Researcher: The site mixes exposed aromatic rings with basic and acidic side chains, so an antibody has to cover greasy patches while accommodating the charges beside them. The target is the S1 motif domain of translation initiation factor 2 subunit alpha from Methanothermobacter thermautotrophicus.

Its sequence is: GELVVGTVHKVLNYGAFATLEEYPGKEAFIHISEVSSGWVKNIRDFVRENQKIVARVLRVNPRKGHVDVSMK

The starting antibody Fv is: VH: QVQLVESGGGVVQPGRSLRLSCAASGFTFSDYDMHWVRQAPGKGLEWVAVIFYDGSNKYYTDSVKGRFTISRDNSKNTLYLQMNTLRAEDTAVYYCARADIDYDEETYIGTLVWGKGTTVTVSS VL: DIQMTQSPSSLSASVGDRVTITCRASQSIINLLNWYQQKPGKAPKLLIYAASKLESGVPSRFSGSGSGTDFTLTISSLQPEDFATYYCQQLTPRSGTFGGGTKVEIK

The predicted pose of the binder on its target:
């Protein structure tokens, strides 16, 4: 539920990966369904590599060090 | 080794309440988002609800909003579905399911691992 | 929200036949689609994930294809144990959507 600040480093058709300022060593994943409240036809209309983002934590995967986040 | 065992189903009259439980074992329950999926007799699968791993977020299909509450107790490895104001159309087998989410820069996987189901019958 | 339309709703086929089941999403889901098999009285079992990847232990006669909005499950040579209902499904962080199912009956 907390807000985090990240920098997008990889954009894929199903989602995007970002580094997290507050959690070094953890990587954030943004599922395509979580980049906007509306329908997303092309993820690149909403996120780009090197973009700073603010997102809300949805879940933490302690086994992989990944954090799933939402830009909604 | 993963086991999901639902209980609490039964026959009830419309307007009554019922609480389903799902006992989880063979994995670290608190690491996983959990779902309920139901199947009316002779019908297809219908997604009902999800609760996030820490209990912080809950989402429901429209037909059960305001009547059903999903919850979890991570200290007891148990998922719950409180079903209030039951209707005949809620008659179904209810499945507990674990969300298996995995991804890397090549592949995204999002699948369900299913329990055995418990039967709820709502009839007058 | 995304709707999943399966066809046909049922079919009858003989052992050895090639069986094809289709699933259409109301908007693109890329390859984020699963196929499940369900036998009477049993919980569903995962067959295919990511549209085309075969789950461990699933016979190679099952295959999946498609991306975007149109997806296909194929059984290359139907066996008696394949009598079941098949469902396509998409899972997102906040929801899961199933197709209506396809019942496969063996003649």
């Amino acid at each position: 539920g907390e807000l985090v600040v990240g920098t997008v480093h990889k954009v894929l058709n199903y989602g995007a990966f970002a580094t997290l300022e507050e959690y070094p060593g953890k990587e954030a994943f943004i599922h395509i369904s979580e980049v906007s409240s509306g329908w997303v036809k092309n993820i690149r209309d909403f996120v780009r590599e090197n973009q700073k983002i603010v997102a809300r934590v949805l879940r933490v995967n302690p086994r992989k060090g990944h954090v799933d986040v939402s830009m909604k | 080794q993963v086991q999901l065992v639902e209980s609490g189903g039964g026959v009830v009259q419309p307007g009554r309440s019922l609480r389903l439980s799902c006992a989880a074992s063979g994995f670290t329950f608190s690491d996983y988002d959990m779902h309920w999926v139901r199947q009316a007799p002779g019908k297809g699968l219908e997604w009902v609800a999800v609760i996030f791993y820490d209990g912080s977020n809950k989402y429901y299909t429209d037909s059960v909003k305001g009547r059903f509450t999903i919850s979890r107790d991570n200290s007891k490895n148990t998922l719950y579905l409180q079903m209030n104001t039951l209707r005949a159309e809620d008659t179904a087998v209810y499945y507990c399911a674990r969300a298996d989410i995995d991804y890397d820069e090549e592949t995204y996987i999002g699948t369900l691992v299913w329990g055995k189901g418990t039967t709820v019958t709502v009839s007058s | 929200d995304i709707q999943m339309t399966q066809s046909p709703s049922s079919l009858s086929a003989s052992v050895g036949d090639r069986v094809t089941i289709t699933c259409r999403a109301s908007q693109s889901i890329i390859n984020l689609l699963n196929w499940y098999q369900q036998k009477p009285g049993k919980a569903p079992k995962l067959l295919i994930y990511a549209a085309s990847k075969l789950e461990s232990g699933v016979p190679s006669r099952f295959s999946g294809s498609g991306s975007g909005t149109d997806f296909t499950l194929t059984i290359s040579s139907l066996q008696p144990e394949d009598f079941a209902t098949y469902y396509c499904q998409q899972l997102t962080p906040r929801s899961g959507t199933f197709g209506g199912g396809t019942k496969v009956e063996i003649k």

Modeller: All structures and outcomes here are computed, with each change judged from a predicted interface rather than measured. Numbering is sequential along each chain. Antibody residues are marked VH or VL, and unmarked residues belong to the target.

Researcher: What does VH Y103K + VL T92N do?

Modeller: Predicted binding is far weaker. In the starting design, VH Y103 in CDR-H3 lies against F17, F29, H66 and D68 and hydrogen-bonds to D68, while VL T92 in CDR-L3 touches H31 and S33. The mutant has no reliable pose. Losing a ring from that aromatic patch is a plausible cause, but either substitution could be responsible.

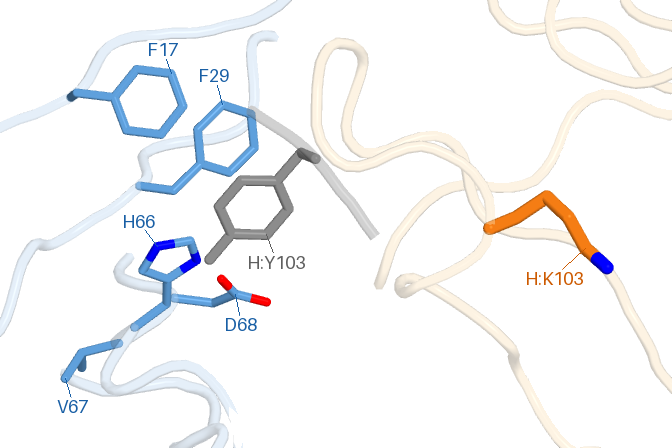
VH Y103K is laid onto the earlier pose near F17, F29, H66 and D68, with the old side chain gray, the new one orange and target residues blue. These views use one predicted model apiece and draw its polar contacts as dashes; a bond that most other predictions lack is treated as absent in the text.

Researcher: And VH I101D?

Modeller: Predicted binding is essentially unchanged, so the starting design stays the running best. This CDR-H3 isoleucine has no stable contact, whereas aspartate forms salt bridges with R59 and R63. It also sits near D68, and that repulsion may offset the gain.

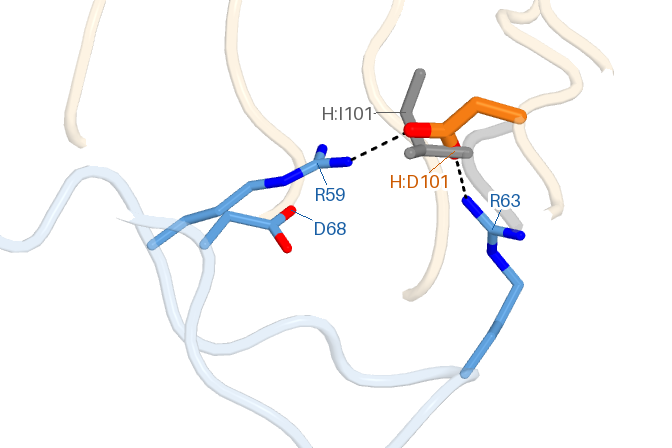
VH I101D is shown with R59, R63 and D68.

Researcher: How about VL R94Y?

Modeller: It underperforms badly in silico, with no trustworthy pose. The CDR-L3 arginine forms a salt bridge with E34 and a hydrogen bond to S70. Tyrosine cannot supply the charge, which suggests that pairing with E34 matters despite the positive K72 nearby.

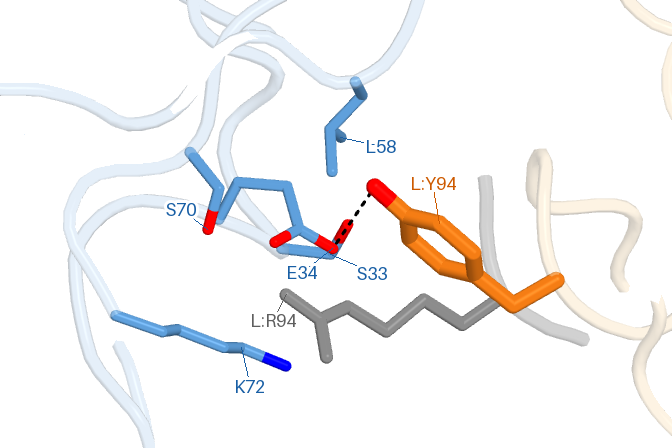
VL R94Y is shown with S33, E34, S70 and K72.

Researcher: What happens with VH Y103P + VH E105D?

Modeller: This mutant is predicted to bind much more weakly, and its placement is uncertain. Proline removes the tyrosine's ring and hydroxyl and constrains the backbone. Aspartate shortens VH E105, which rests against K10 and F17. Their effects cannot be separated.

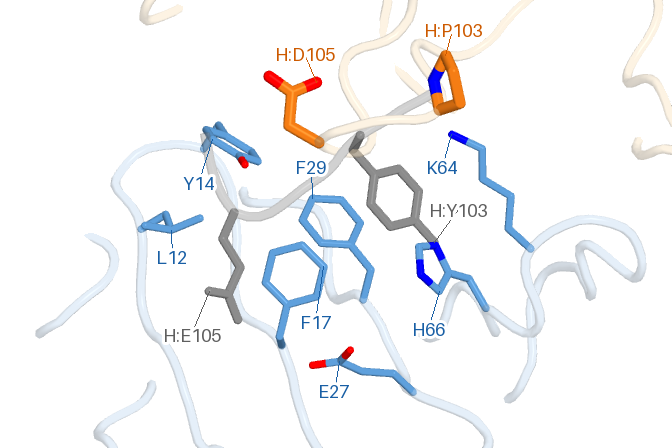
VH Y103P + VH E105D is laid onto the earlier pose near Y14, F17, E27 and F29.

Researcher: What about VH Y108N?

Modeller: Predicted binding is weaker. This CDR-H3 tyrosine covers Y14, F29 and H31, but asparagine reaches only Y14. VH Y103 also picks up H31 while losing F17 and its hydrogen bond to D68. The large ring probably both covers the patch and positions its neighbour.

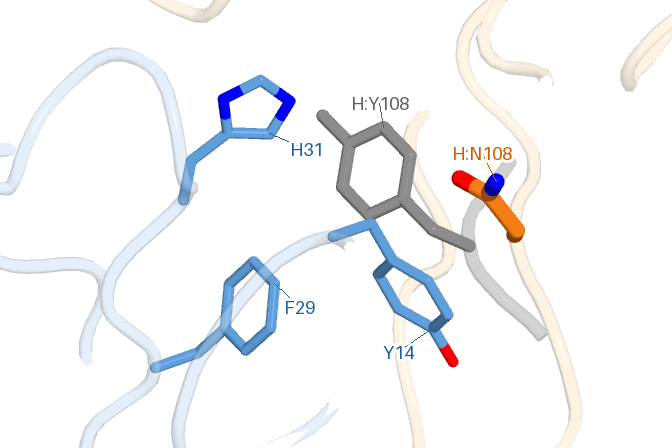
VH Y108N is shown with Y14, F29 and H31.

Researcher: And VH D33V + VH T107G?

Modeller: The pair outperforms the start in silico and becomes the running best. In CDR-H1, aspartate only grazes R59, whereas valine packs against it, as VH F52 now does too. In CDR-H3, threonine scarcely reaches Y14, while glycine makes a backbone hydrogen bond to it. Hydrogen bonds from VH D31 to R59 and VH Y53 to V60 are lost. Valine may suit the hydrocarbon stretch of arginine, and glycine may let the loop approach, but neither can be credited alone.

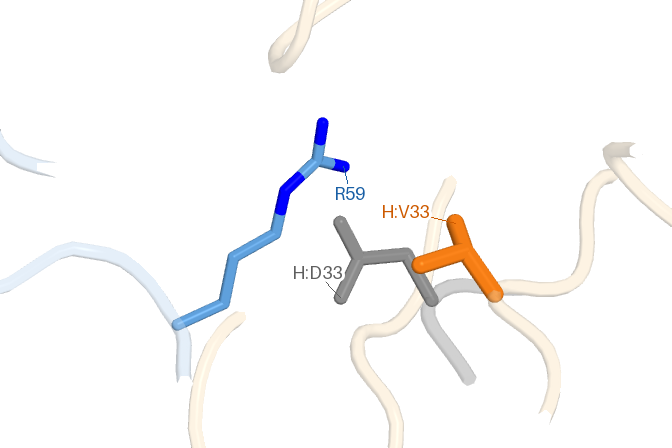
VH D33V is shown with R59.

Researcher: On that background, what does VH E106D + VL L91K do?

Modeller: Predicted binding is far weaker. VH E106 in CDR-H3 only brushes Y14, VL L91 in CDR-L3 only brushes H31, and neither replacement holds a contact. Further away, VH V33 and VH F52 lose R59 and VH D31 loses its packing on R63, hinting at an indirect effect.

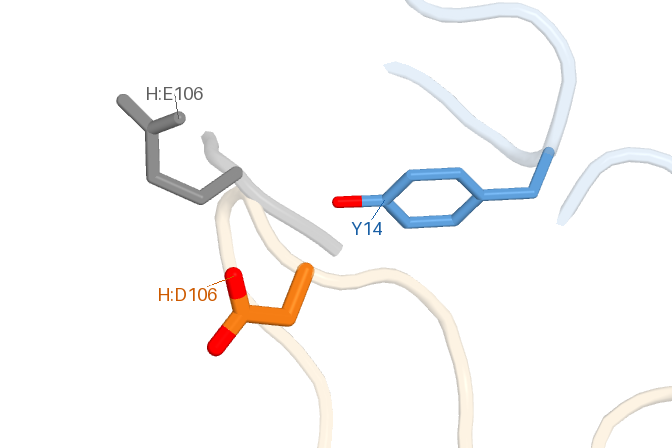
VH E106D is shown with Y14.

Researcher: And VH I101D + VL L91K?

Modeller: It underperforms the running best by a wide margin in silico. VH I101 skims R59, R63 and K64, while the aspartate merely skims R59, with no salt bridge this time. The lysine finds no partner. VH E105 loses F17, and VH G107 loses its bond to Y14.

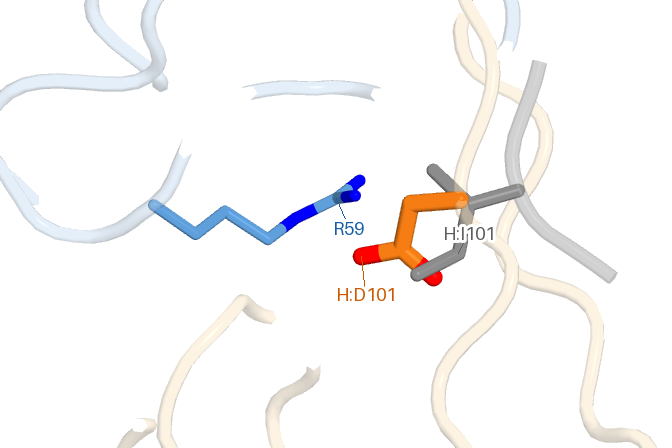
VH I101D is shown with R59.

Researcher: What about VH E106D + VL G96T?

Modeller: This mutant is predicted to bind more weakly. Aspartate grazes Y14 just as glutamate does, and VL position 96 in CDR-L3 has no lasting target contact with either residue. VH I101 gains a backbone hydrogen bond to R63, but VH E105 slips off F17.

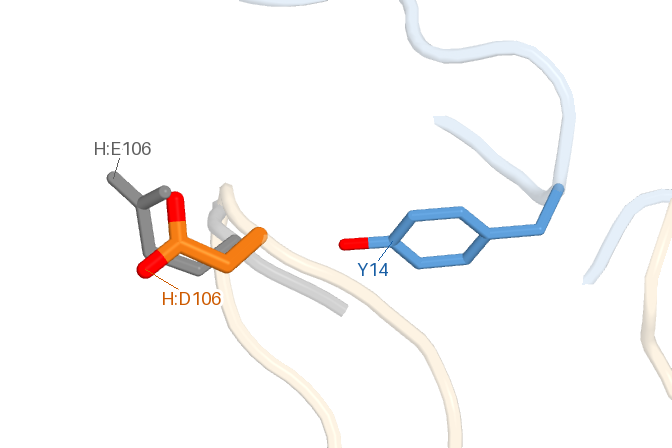
VH E106D is shown with Y14.

Researcher: And VH E106D alone?

Modeller: Predicted binding is weaker, so this substitution is costly by itself. The faint contact with Y14 disappears, and VH E105 again loses F17. The shorter side chain may change how the loop sits.

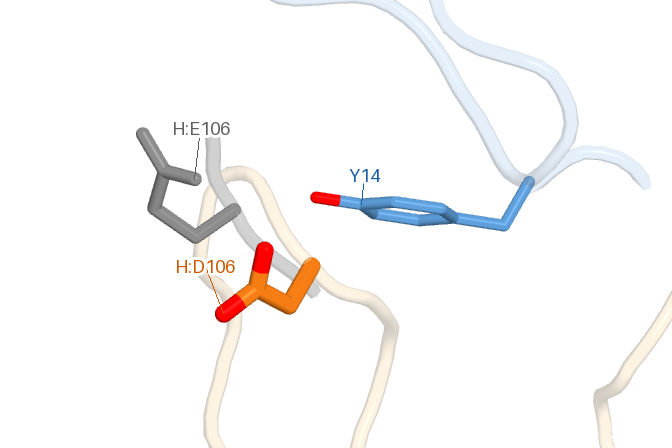
VH E106D is shown with Y14.

Researcher: What does VL L91K do alone?

Modeller: It underperforms heavily in silico, enough to account for the large drops in both pairs containing it. Little direct contact is at stake, only a light touch on H31, yet VH V33 and VH F52 lose R59 and VH D31 loses its packing on R63. Leucine may support the binding loops in a way that charged lysine cannot.

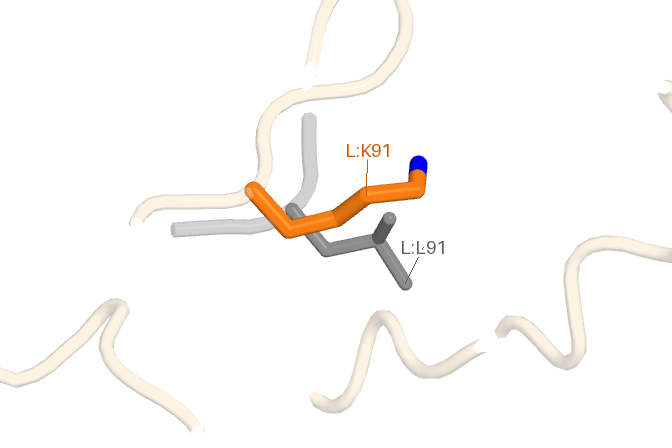
VL L91K is shown, with no target residue close enough to draw.

Researcher: How about VH I101D + VH E106D?

Modeller: The pair is predicted to bind more weakly than the running best. VH D101 gains a salt bridge with R59 and a backbone hydrogen bond to R63, but VH D106 has no steady contact and VH E105 loses F17. The added charge pair does not rescue VH E106D.

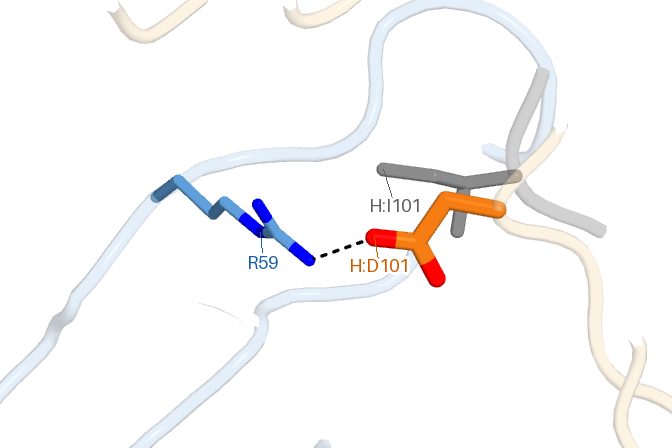
VH I101D is shown with R59.

Researcher: And VH S30K + VH Y103I?

Modeller: Predicted binding is much weaker, and no dependable pose emerges. VH S30 in CDR-H1 hardly meets P62, whereas VH Y103 lies on F17 and F29 and here hydrogen-bonds to H66 and D68. Isoleucine is hydrophobic but lacks the ring and hydroxyl. Tyrosine's loss is the likelier cause, although it never occurs without a second substitution.

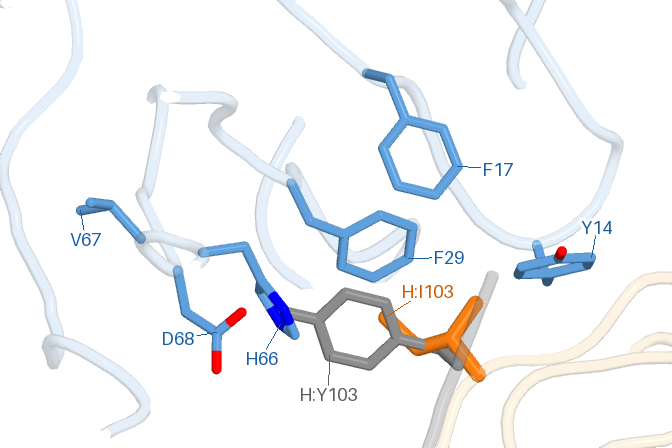
VH Y103I is shown with F17, F29, H66 and D68.

Researcher: What happens with VH Y53N?

Modeller: It is predicted to bind more tightly and becomes the running best. The CDR-H2 tyrosine spans R59 through P62 and hydrogen-bonds to N61, while asparagine keeps only R59. Elsewhere, VH N57 packs against L58, VH Y103 gains a backbone hydrogen bond to K64, and VL P93 takes over packing on E34 from VL R94. The smaller residue may let the whole interface settle better.

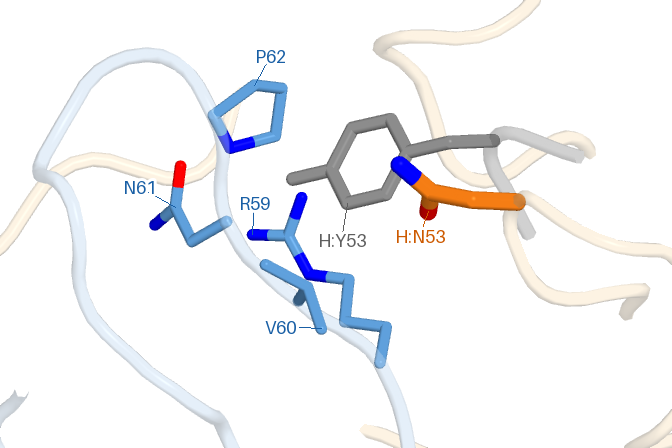
VH Y53N is shown with R59, V60, N61 and P62.

Researcher: And VL L91K on this background?

Modeller: It underperforms in silico, though less severely than before. Neither leucine nor lysine holds a target contact, yet VL L32 loses Y14, VL P93 loses E34, and VH E105 loses a backbone hydrogen bond to Y14. That again suggests a supporting role for leucine.

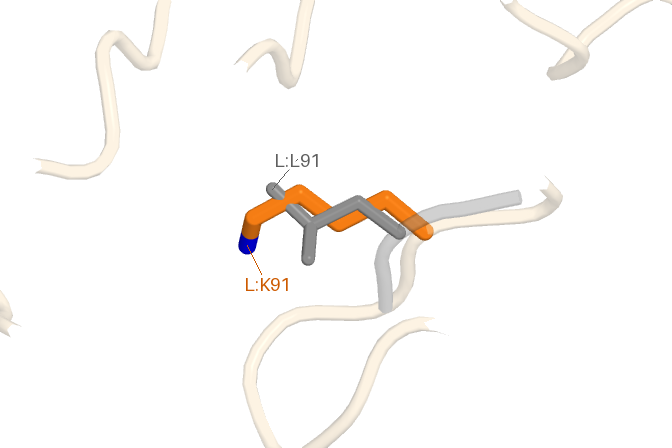
VL L91K is shown, with no target residue near enough to draw.

Researcher: What about VH G107I?

Modeller: Predicted binding is far weaker. The backbone hydrogen bond to Y14 survives, and VH E106 gains a salt bridge with K10. However, VH E105 loses its bond to Y14, VH Y103 its bond to K64, and VH N57 its packing on L58. A branched side chain may strain a loop that glycine leaves free to fit.

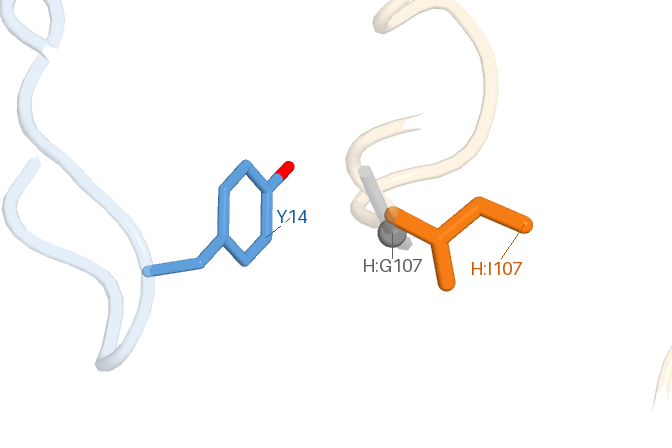
VH G107I is shown with Y14.

Researcher: Which design comes out best overall?

Modeller: The one carrying VH D33V + VH Y53N + VH T107G. It is predicted to bind far more tightly than the start, with moderate confidence in the interface.

Its sequence is: VH: QVQLVESGGGVVQPGRSLRLSCAASGFTFSDYVMHWVRQAPGKGLEWVAVIFNDGSNKYYTDSVKGRFTISRDNSKNTLYLQMNTLRAEDTAVYYCARADIDYDEEGYIGTLVWGKGTTVTVSS VL: DIQMTQSPSSLSASVGDRVTITCRASQSIINLLNWYQQKPGKAPKLLIYAASKLESGVPSRFSGSGSGTDFTLTISSLQPEDFATYYCQQLTPRSGTFGGGTKVEIK

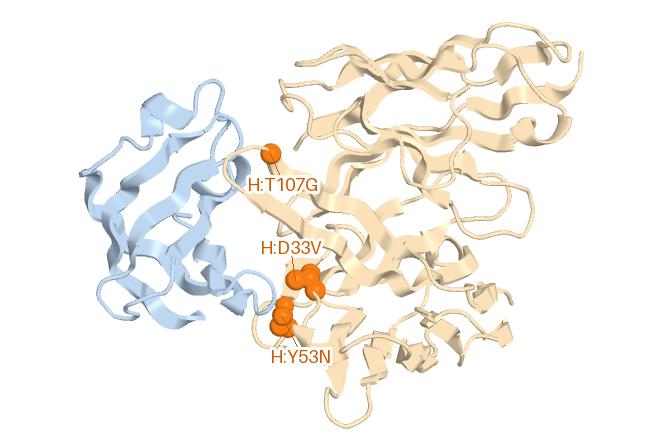
The final complex shows the target in pale blue, the binder in pale orange and the side chains that differ from the start as orange spheres.

Researcher: So what does this target want from a binder?

Modeller: The predictions favor tyrosines at VH 103 and VH 108 over the patch formed by Y14, F17, F29 and H31, with the former also hydrogen-bonding to D68. They favor arginine at VL 94 opposite E34, and glycine at VH 107, where the backbone meets Y14. Beside R59 they favor compact, neutral residues: asparagine at VH 53 and, with its own contribution less certain, valine at VH 33.

They argue against removing those CDR-H3 rings or that arginine, adding branched bulk at VH 107, shortening VH E106, or replacing VL L91 with lysine. The last two show that residues with almost no target contact can still matter, while the extra salt bridges from VH I101D bring no predicted gain.